# A nanobody against phosphoribosylglycinamide formyltransferase

How does a binder cover nonpolar side chains when glutamates lie right among them? Burying the former is favorable, but a carboxylate taken out of water needs a new partner. That was the problem posed by a largely helical site on phosphoribosylglycinamide formyltransferase from Bacillales.

The target sequence: METERLITTDKGLRLLARIRTICMALPETEEKIDGFGHTSFRVQDKPYVMMGQTGDVANLHLKTDKETQSLLLAREDDAYRMTPYIGRHGWVTAVHADPDADAAVWYELTELITEAYLRTAPKRLRNSFLRS

The starting nanobody: QVQLVESGGGLVQAGGSLRLSCAASRRSSVILYMAWFRQAPGKEREFVAKIFFFIGLKTYGDSVKGRFTISRDKGKNTVYLQMDSLKPEDTAVYYCAALVPSFEGSEPHFEWYWGQGTQVTVSS

Here is the predicted structure of the unmutated complex.
């Protein structure tokens, strides 16, 4: 992974704002800038979504499991790639994430973000979320 | 607002099969995924299976992997749970659930909708 840094471009900030709306709707999510400059969305201080910028391109990283990762990487449209360094832990980078993407892309990303949260959250929060 | 109606439950002998259906009303609502849960008397509700509508993933609880299959009818807002190789331990009320996002209006949130449940009884 080339050095990622804080998102500063207008397009990247619009993407971040939409991702924030999804993540902050999930209970006890906190937004933090990590030690590498990534904007992270965390539950119980464990990240499930991370964003950074390489050059002028904002990147969206999503935590998955190995089975989900394999399916996403096998897609013919190349919409996901393995995240450098942490991809061995089930992370993918969503290449098609764009603030102006159509609704189907955004519902797909929302599905993956919700699953990332549920996989990362402690049992108490998973159970509470399912009852709500 | 989404209403969910389960059907297909009943009594079956161990080793047998059943197919549950869950129909969702209100076609204007976007459903992210639908899931099956079950609850036996005196036990906590247990995740059984879910299907993601857009990404196409299916996931299963450990106790049912290899025996149960979740699927959907693309044209009918309906999900199915095919239950094979049934055991007495599968006896429970089976509930259908749907996750619906709301990012319109004043507060973004996710809402769960639940059916009333269908009884599955597996005899020895």
């Amino acid at each position: 992974m080339e050095t990622e840094r804080l998102i500063t471009t207008d397009k990247g900030l619009r993407l971040l704002a939409r991702i924030r709306t999804i993540c902050m709707a999930l209970p006890e999510t906190e937004e933090k800038i990590d030690g590498f400059g990534h904007t992270s969305f965390r539950v119980q201080d464990k990240p499930y979504v991370m964003m950074g910028q390489t050059g002028d391109v904002a990147n969206l990283h999503l935590k998955t499991d190995k089975e989900t990762q394999s399916l996403l990487l096998a897609r013919e449209d190349d919409a996901y790639r393995m995240t450098p360094y942490i991809g061995r832990h089930g992370w993918v980078t969503a290449v098609h994430a764009d603030p102006d993407a159509d609704a189907a892309v955004w519902y797909e990303l929302t599905e993956l973000i919700t699953e990332a949260y549920l996989r990362t959250a402690p049992k108490r929060l998973r159970n509470s979320f399912l009852r709500s | 607002q989404v209403q969910l109606v389960e059907s297909g439950g009943g009594l079956v002998q161990a080793g047998g099969s059943l197919r549950l259906s869950c129909a969702a009303s209100r076609r204007s609502s976007v459903i992210l995924y639908m899931a099956w849960f079950r609850q036996a008397p005196g036990k906590e509700r247990e995740f059984v299976a879910k299907i993601f509508f857009f990404i196409g993933l299916k996931t299963y609880g450990d106790s049912v992997k290899g025996r149960f299959t979740i699927s959907r009818d693309k044209g009918k807002n309906t999900v199915y749970l095919q239950m094979d190789s049934l055991k007495p331990e599968d006896t429970a009320v089976y509930y259908c659930a749907a996750l619906v996002p709301s990012f319109e209006g004043s507060e973004p949130h996710f809402e769960w909708y639940w059916g009333q449940g269908t009884q599955v009884t597996v005899s020895s």

All structures and binding effects here were computed, and none was measured. Numbering ran sequentially along each chain, following no antibody scheme.

Initially, the binder's CDR1 and CDR2 loops lay along the target helix bearing Glu108, Glu111 and Glu115, while CDR3 reached from target Thr21 to the tail around Phe129. At each step, a script mutated the baseline, the best design so far.

## The acidic helix and its nonpolar neighbor

The first step paired Ile55Leu in CDR2 with Glu107Pro in CDR3. Ile55 lay against target Leu72, Glu108 and Leu112, while Glu107 had no lasting partner. Predicted engagement improved greatly, and both mutations entered the baseline. Leu55 traded target Leu72 for packing against Glu111, keeping its backbone hydrogen bond to that glutamate. Pro107 made no steady contact. Either a better fit or a stiffer loop could have helped.

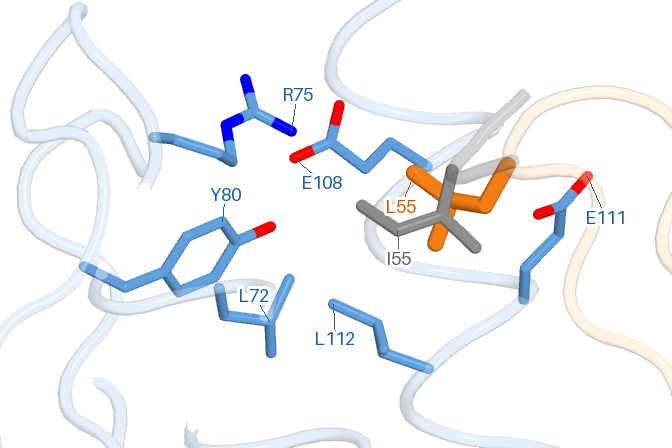
Ile55Leu near target Leu72, Glu108, Glu111 and Leu112, with the old side chain gray, the new orange and the target blue. Each close-up shows one of several predicted models, with close polar atoms joined by dashes; the discussion ignores those that don't recur across predictions.

Next came Leu57Arg in CDR2 and Phe110Val in CDR3. Leu57 grazed target Thr68 and Leu112; Phe110 covered target Ala25, Leu26 and Phe129. Binding was expected to fall sharply. Arg57 formed salt bridges with target Asp65, Glu67 and Glu115 but approached the positive Arg119, and binder Lys50 lost its own bridge to Glu115. Val110 no longer reached target Ala25. Competing charges and thinner packing may have outweighed the gains.

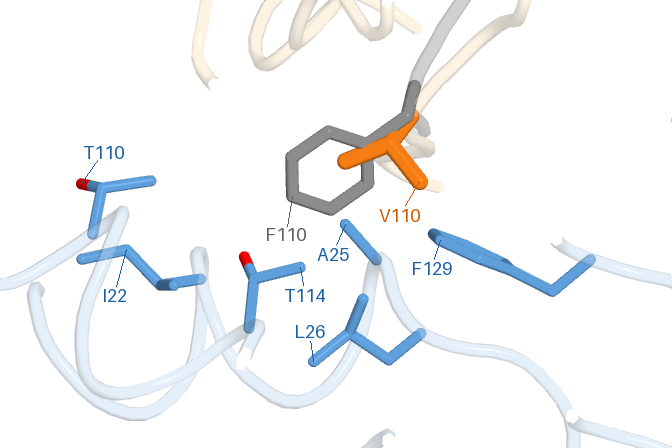
Phe110Val near target Ala25, Leu26 and Phe129.

Leu55Phe and Phe110Trp enlarged side chains resting on target Leu112 and Phe129, respectively. The model indicated badly impaired binding and could not place the nanobody reliably. Either ring may have been too bulky.

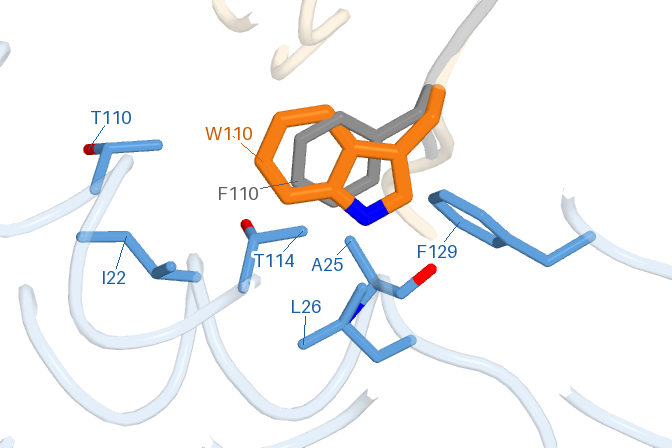
Phe110Trp near target Ala25, Leu26 and Phe129.

In CDR1, Leu32Phe accompanied Tyr33Ser. Leu32 touched target Thr110, Glu111 and Thr114, while Tyr33 skimmed Thr114, Leu118 and the tail. Predicted engagement dropped far below the baseline. With no dependable structure, crowding at 32 or lost coverage at 33 remained guesses.

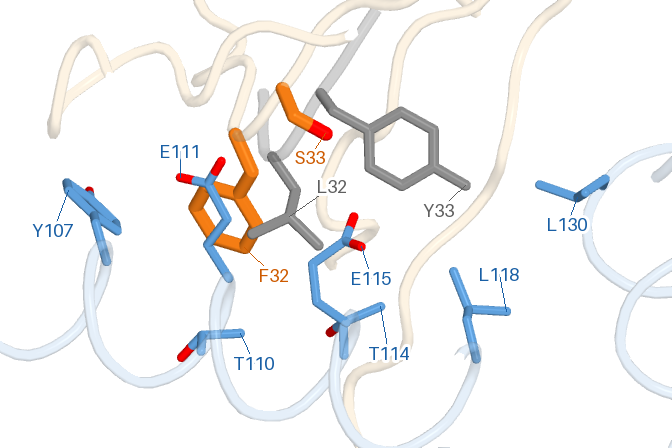
Leu32Phe and Tyr33Ser near target Thr110, Thr114 and Leu118.

Phe54Trp and Phe103Tyr changed a CDR2 ring on target Ala104 and Glu108, and a CDR3 ring on target Thr21, Ile22, Ala25 and Thr110. Expected binding was much reduced. Trp54 shifted to target Tyr107 and Glu111, and Tyr103 retained only Thr21 and Ile22. Apparently even related rings did not settle alike.

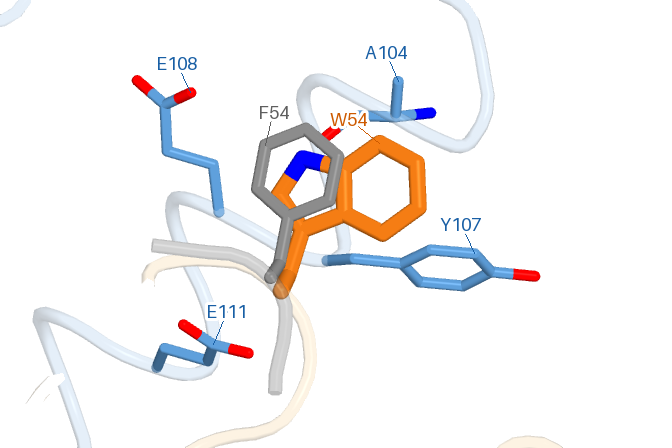
Phe54Trp near target Ala104, Tyr107 and Glu111.

Leu57Gly removed a light contact with target Thr68, while Phe103His altered the ring beside target Ile22. The model returned a large loss of binding and no trustworthy arrangement. Glycine might have loosened CDR2, though its effect was not isolated.

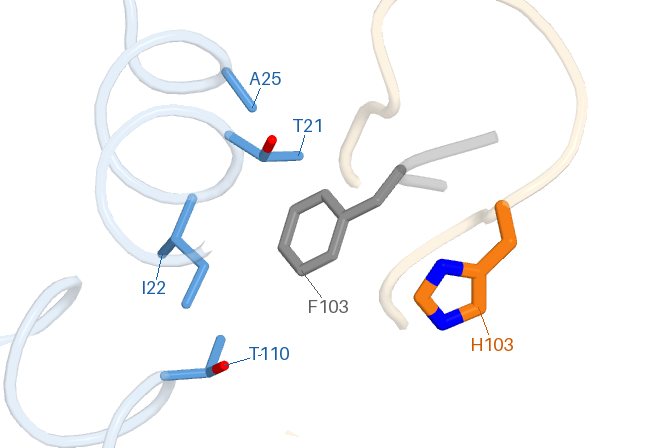
Phe103His near target Thr21, Ile22 and Ala25.

Leu55Tyr came with Pro108Ile in CDR3. The leucine met target Glu108, Glu111 and Leu112, and the proline met Thr21. Predicted engagement fell below the baseline. Yet Tyr55 gained hydrogen bonds to target Arg75 and Glu108, and Ile108 gained a backbone bond to target Thr21. Binder Phe53 lost its backbone bond to target Glu111, suggesting that the additions disturbed the existing fit.

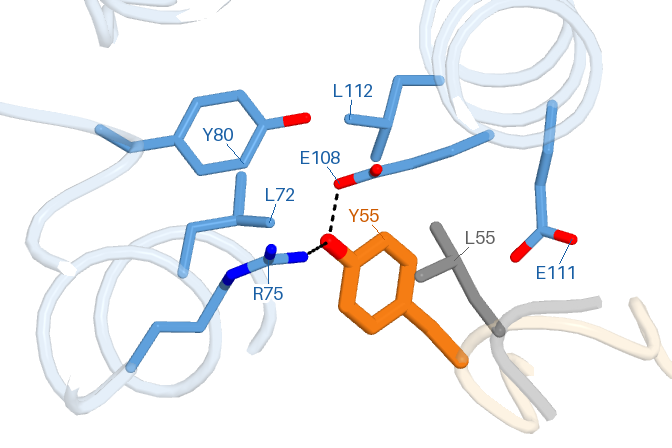
Leu55Tyr near target Arg75, Glu108 and Leu112.

## The target's tail and the adjoining helices

Phe52Asp in CDR2 was paired with Trp112Val in CDR3. Phe52 lay across target Glu111 and Glu115; Trp112 hydrogen-bonded to the target's Phe129 backbone and touched Leu130 and Ser132. Binding was predicted to be far weaker, with no credible complex. Aspartate plausibly repelled the glutamates, and valine's side chain could donate no hydrogen bond.

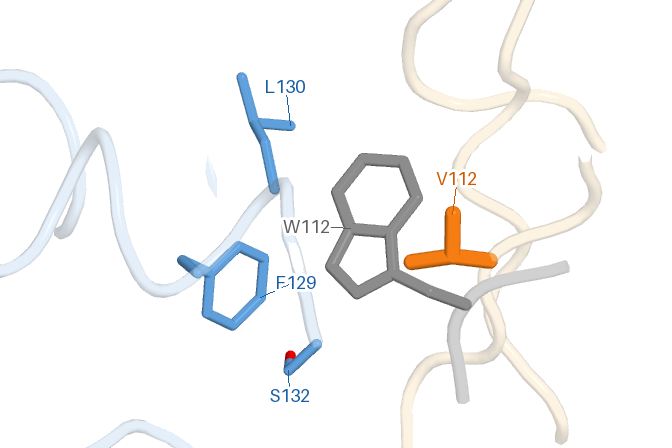
Trp112Val near target Phe129, Leu130 and Ser132.

Phe103Asp and Trp112Lys put charges in place of the rings on target Ile22 and Leu130, respectively. Modelled binding was essentially unaltered, and the baseline stayed. Asp103 had no steady contact, whereas Lys112 bonded to the backbone of target Phe129, Leu130 and Ser132. Gains at the tail may have offset lost packing, or Phe103 mattered less than its contacts implied.

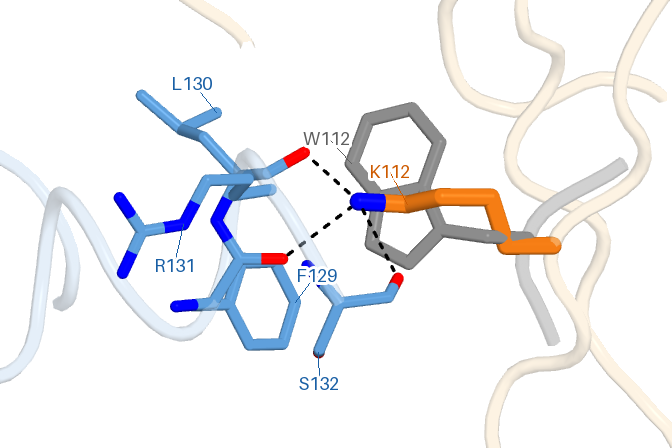
Trp112Lys near target Phe129, Leu130 and Ser132.

Then came Phe53Ile and Phe110Tyr. Phe53 bonded to target Glu111 through its backbone, and Phe110 sat among target Ala25, Leu26 and Phe129. Predicted engagement was comparable to the baseline, and neither was kept. Ile53 preserved the backbone bond, while Tyr110 retained its neighbors and hydrogen-bonded to target Thr114. Both seemed to preserve the original residues' roles.

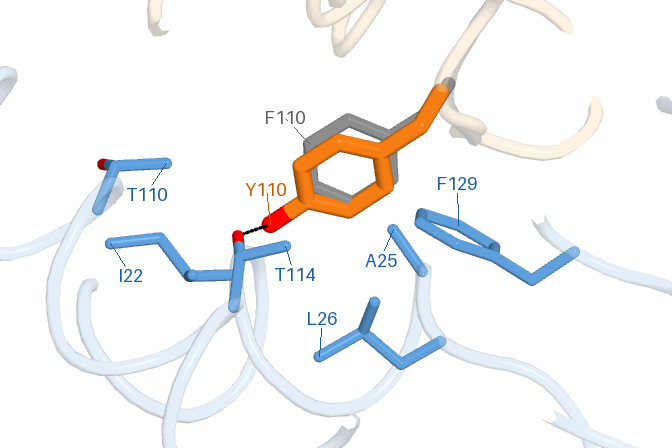
Phe110Tyr near target Ala25, Thr114 and Phe129.

Leu55Gly and Pro108Arg replaced the side chains against target Leu112 and Thr21, respectively. The model gave severely impaired binding and an uncertain placement. Lost packing at 55 or a bulky charge at 108 could have been responsible.

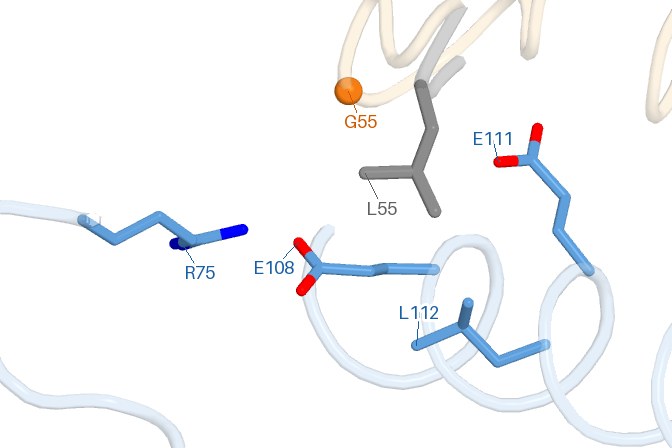
Leu55Gly near target Glu108, Glu111 and Leu112.

Leu32Asn and Trp112Gln introduced two amides. Leu32 had contacted target Thr110, Glu111 and Thr114, and Trp112 the tail from Phe129 onward. Expected binding rose greatly, and both mutations joined the baseline. Asn32 touched only target Thr114, while binder Tyr33 settled onto Thr114 and Leu118. Gln112 bonded to the backbone of target Phe129 and Arg131. A smaller residue may have made room for Tyr33, and a flexible donor may have suited the tail, but neither effect was isolated.

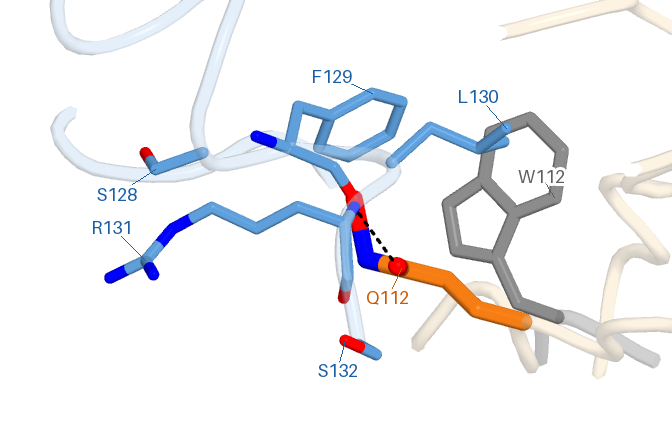
Trp112Gln near target Phe129, Leu130 and Arg131.

## The central glutamates and the rim

Phe53Leu was combined with Glu111Phe in CDR3. Phe53's backbone bonded to target Glu111; the binder's own Glu111 had no steady target contact. Predicted engagement fell far below the new baseline, leaving no reliable geometry. The contacts did not explain this, although the earlier tolerance of Ile53 cast some suspicion on Phe111.

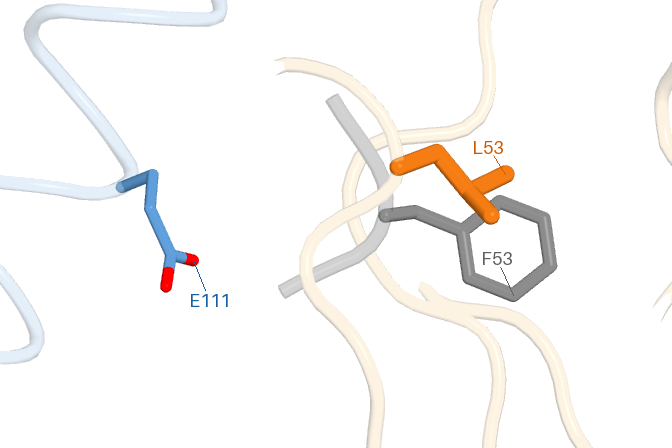
Phe53Leu near target Glu111.

Phe52Trp enlarged the ring over target Glu111, Thr114 and Glu115, while Ala97Pro changed a noncontacting residue at the base of CDR3. Computed binding was greatly reduced. Trp52 reached target Leu118 and hydrogen-bonded to Glu115, but binder Tyr33 lost target Thr114 and Leu118. Tryptophan may have displaced Tyr33, or proline may have strained the backbone.

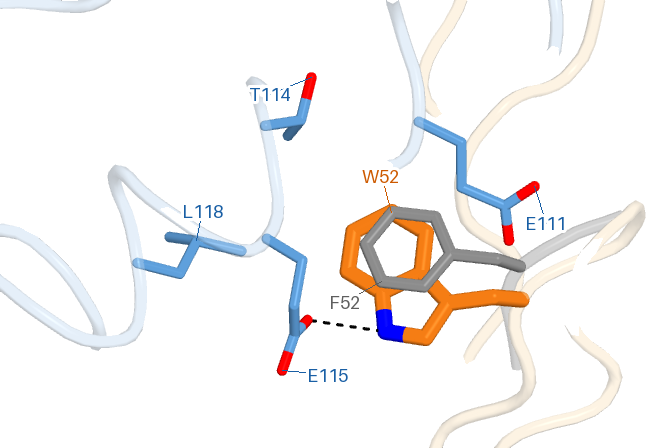
Phe52Trp near target Thr114, Glu115 and Leu118.

Phe52Arg and Phe54Ser replaced rings that together spanned the target helix from Ala104 to Glu115. The model predicted much poorer binding and found no convincing orientation. A complementary charge apparently could not make up for both aromatic surfaces.

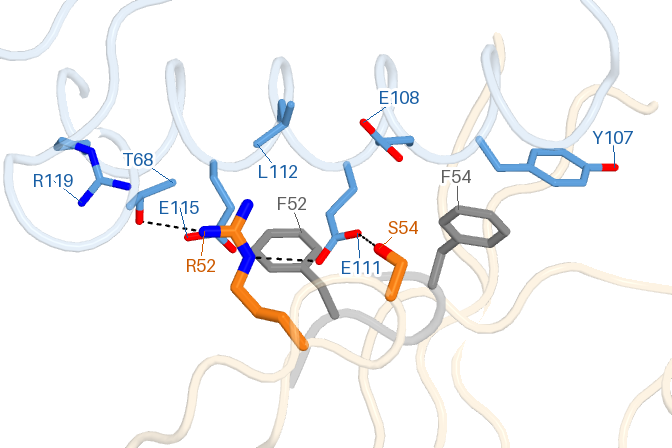
Phe52Arg and Phe54Ser near target Tyr107, Glu111 and Glu115.

Asn32Leu restored leucine beside target Thr114, while Glu111Phe again changed the binder's noncontacting glutamate. Predicted engagement was far below the baseline, with the complex unresolved. Leu32 had allowed a defined complex before, so Phe111 was again suspect, perhaps through an altered CDR3 shape.

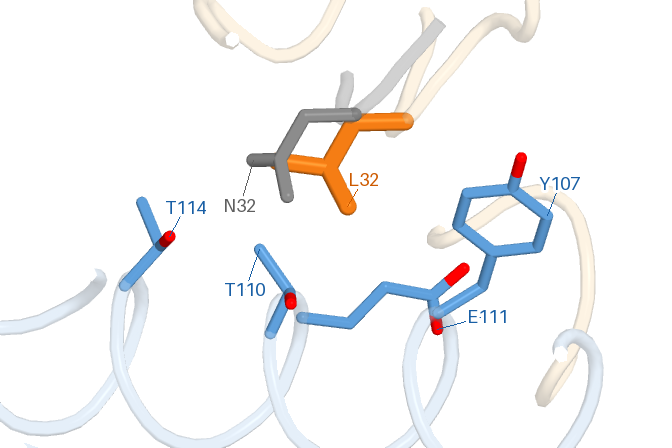
Asn32Leu near target Thr110, Glu111 and Thr114.

Val30Asn in CDR1 and Pro108Leu changed residues touching target Tyr107 and Thr21, respectively. Binding was expected to weaken greatly. Asn30 hydrogen-bonded to Tyr107, and Leu108 covered target Thr21, Ile22 and Ala25, all of which binder Phe103 lost. This suggested a rearranged CDR3 with little new coverage.

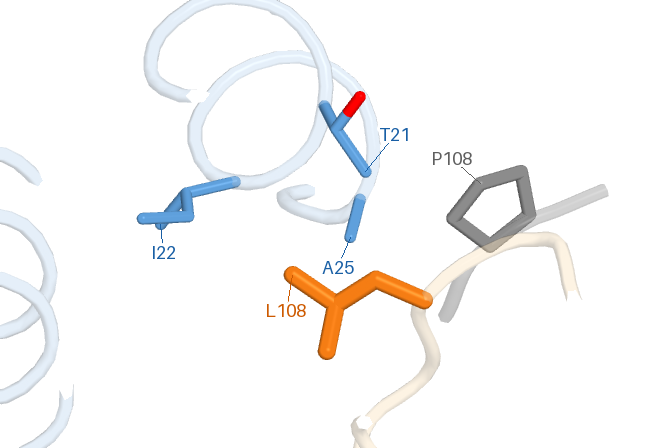
Pro108Leu near target Thr21, Ile22 and Ala25.

## The whole interface

The best design carried Leu32Asn, Ile55Leu, Glu107Pro and Trp112Gln. It had a confidently modelled interface and far better predicted binding than the start.

Its sequence: QVQLVESGGGLVQAGGSLRLSCAASRRSSVINYMAWFRQAPGKEREFVAKIFFFLGLKTYGDSVKGRFTISRDKGKNTVYLQMDSLKPEDTAVYYCAALVPSFEGSPPHFEQYWGQGTQVTVSS

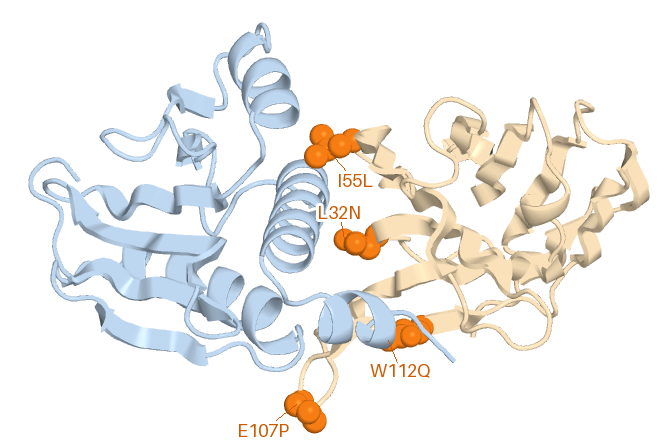
The final complex, with the target pale blue, the binder pale orange and the mutated side chains as orange spheres.

So what did this target want? Along its acidic helix, the predictions favored binder phenylalanines at 52 and 54, leucine at 55, backbone hydrogen bonds from 53 through 55 to target Glu111, and Lys50 paired with target Glu115. In CDR1, they favored a small amide at 32 beside Tyr33. In CDR3, they favored phenylalanine or tyrosine at 110, prolines at 107 and 108, and a flexible hydrogen-bond donor at 112 for the target's tail. Binder Phe103 covered the patch around target Ile22 but seemed replaceable in one pairing.

Because mutations came in pairs, the warnings were inferences. The predictions disfavored designs with charge at binder position 52, glycine or aromatics at 55, valine or tryptophan at 110, or phenylalanine at 111, along with new contacts that cost neighboring residues their own.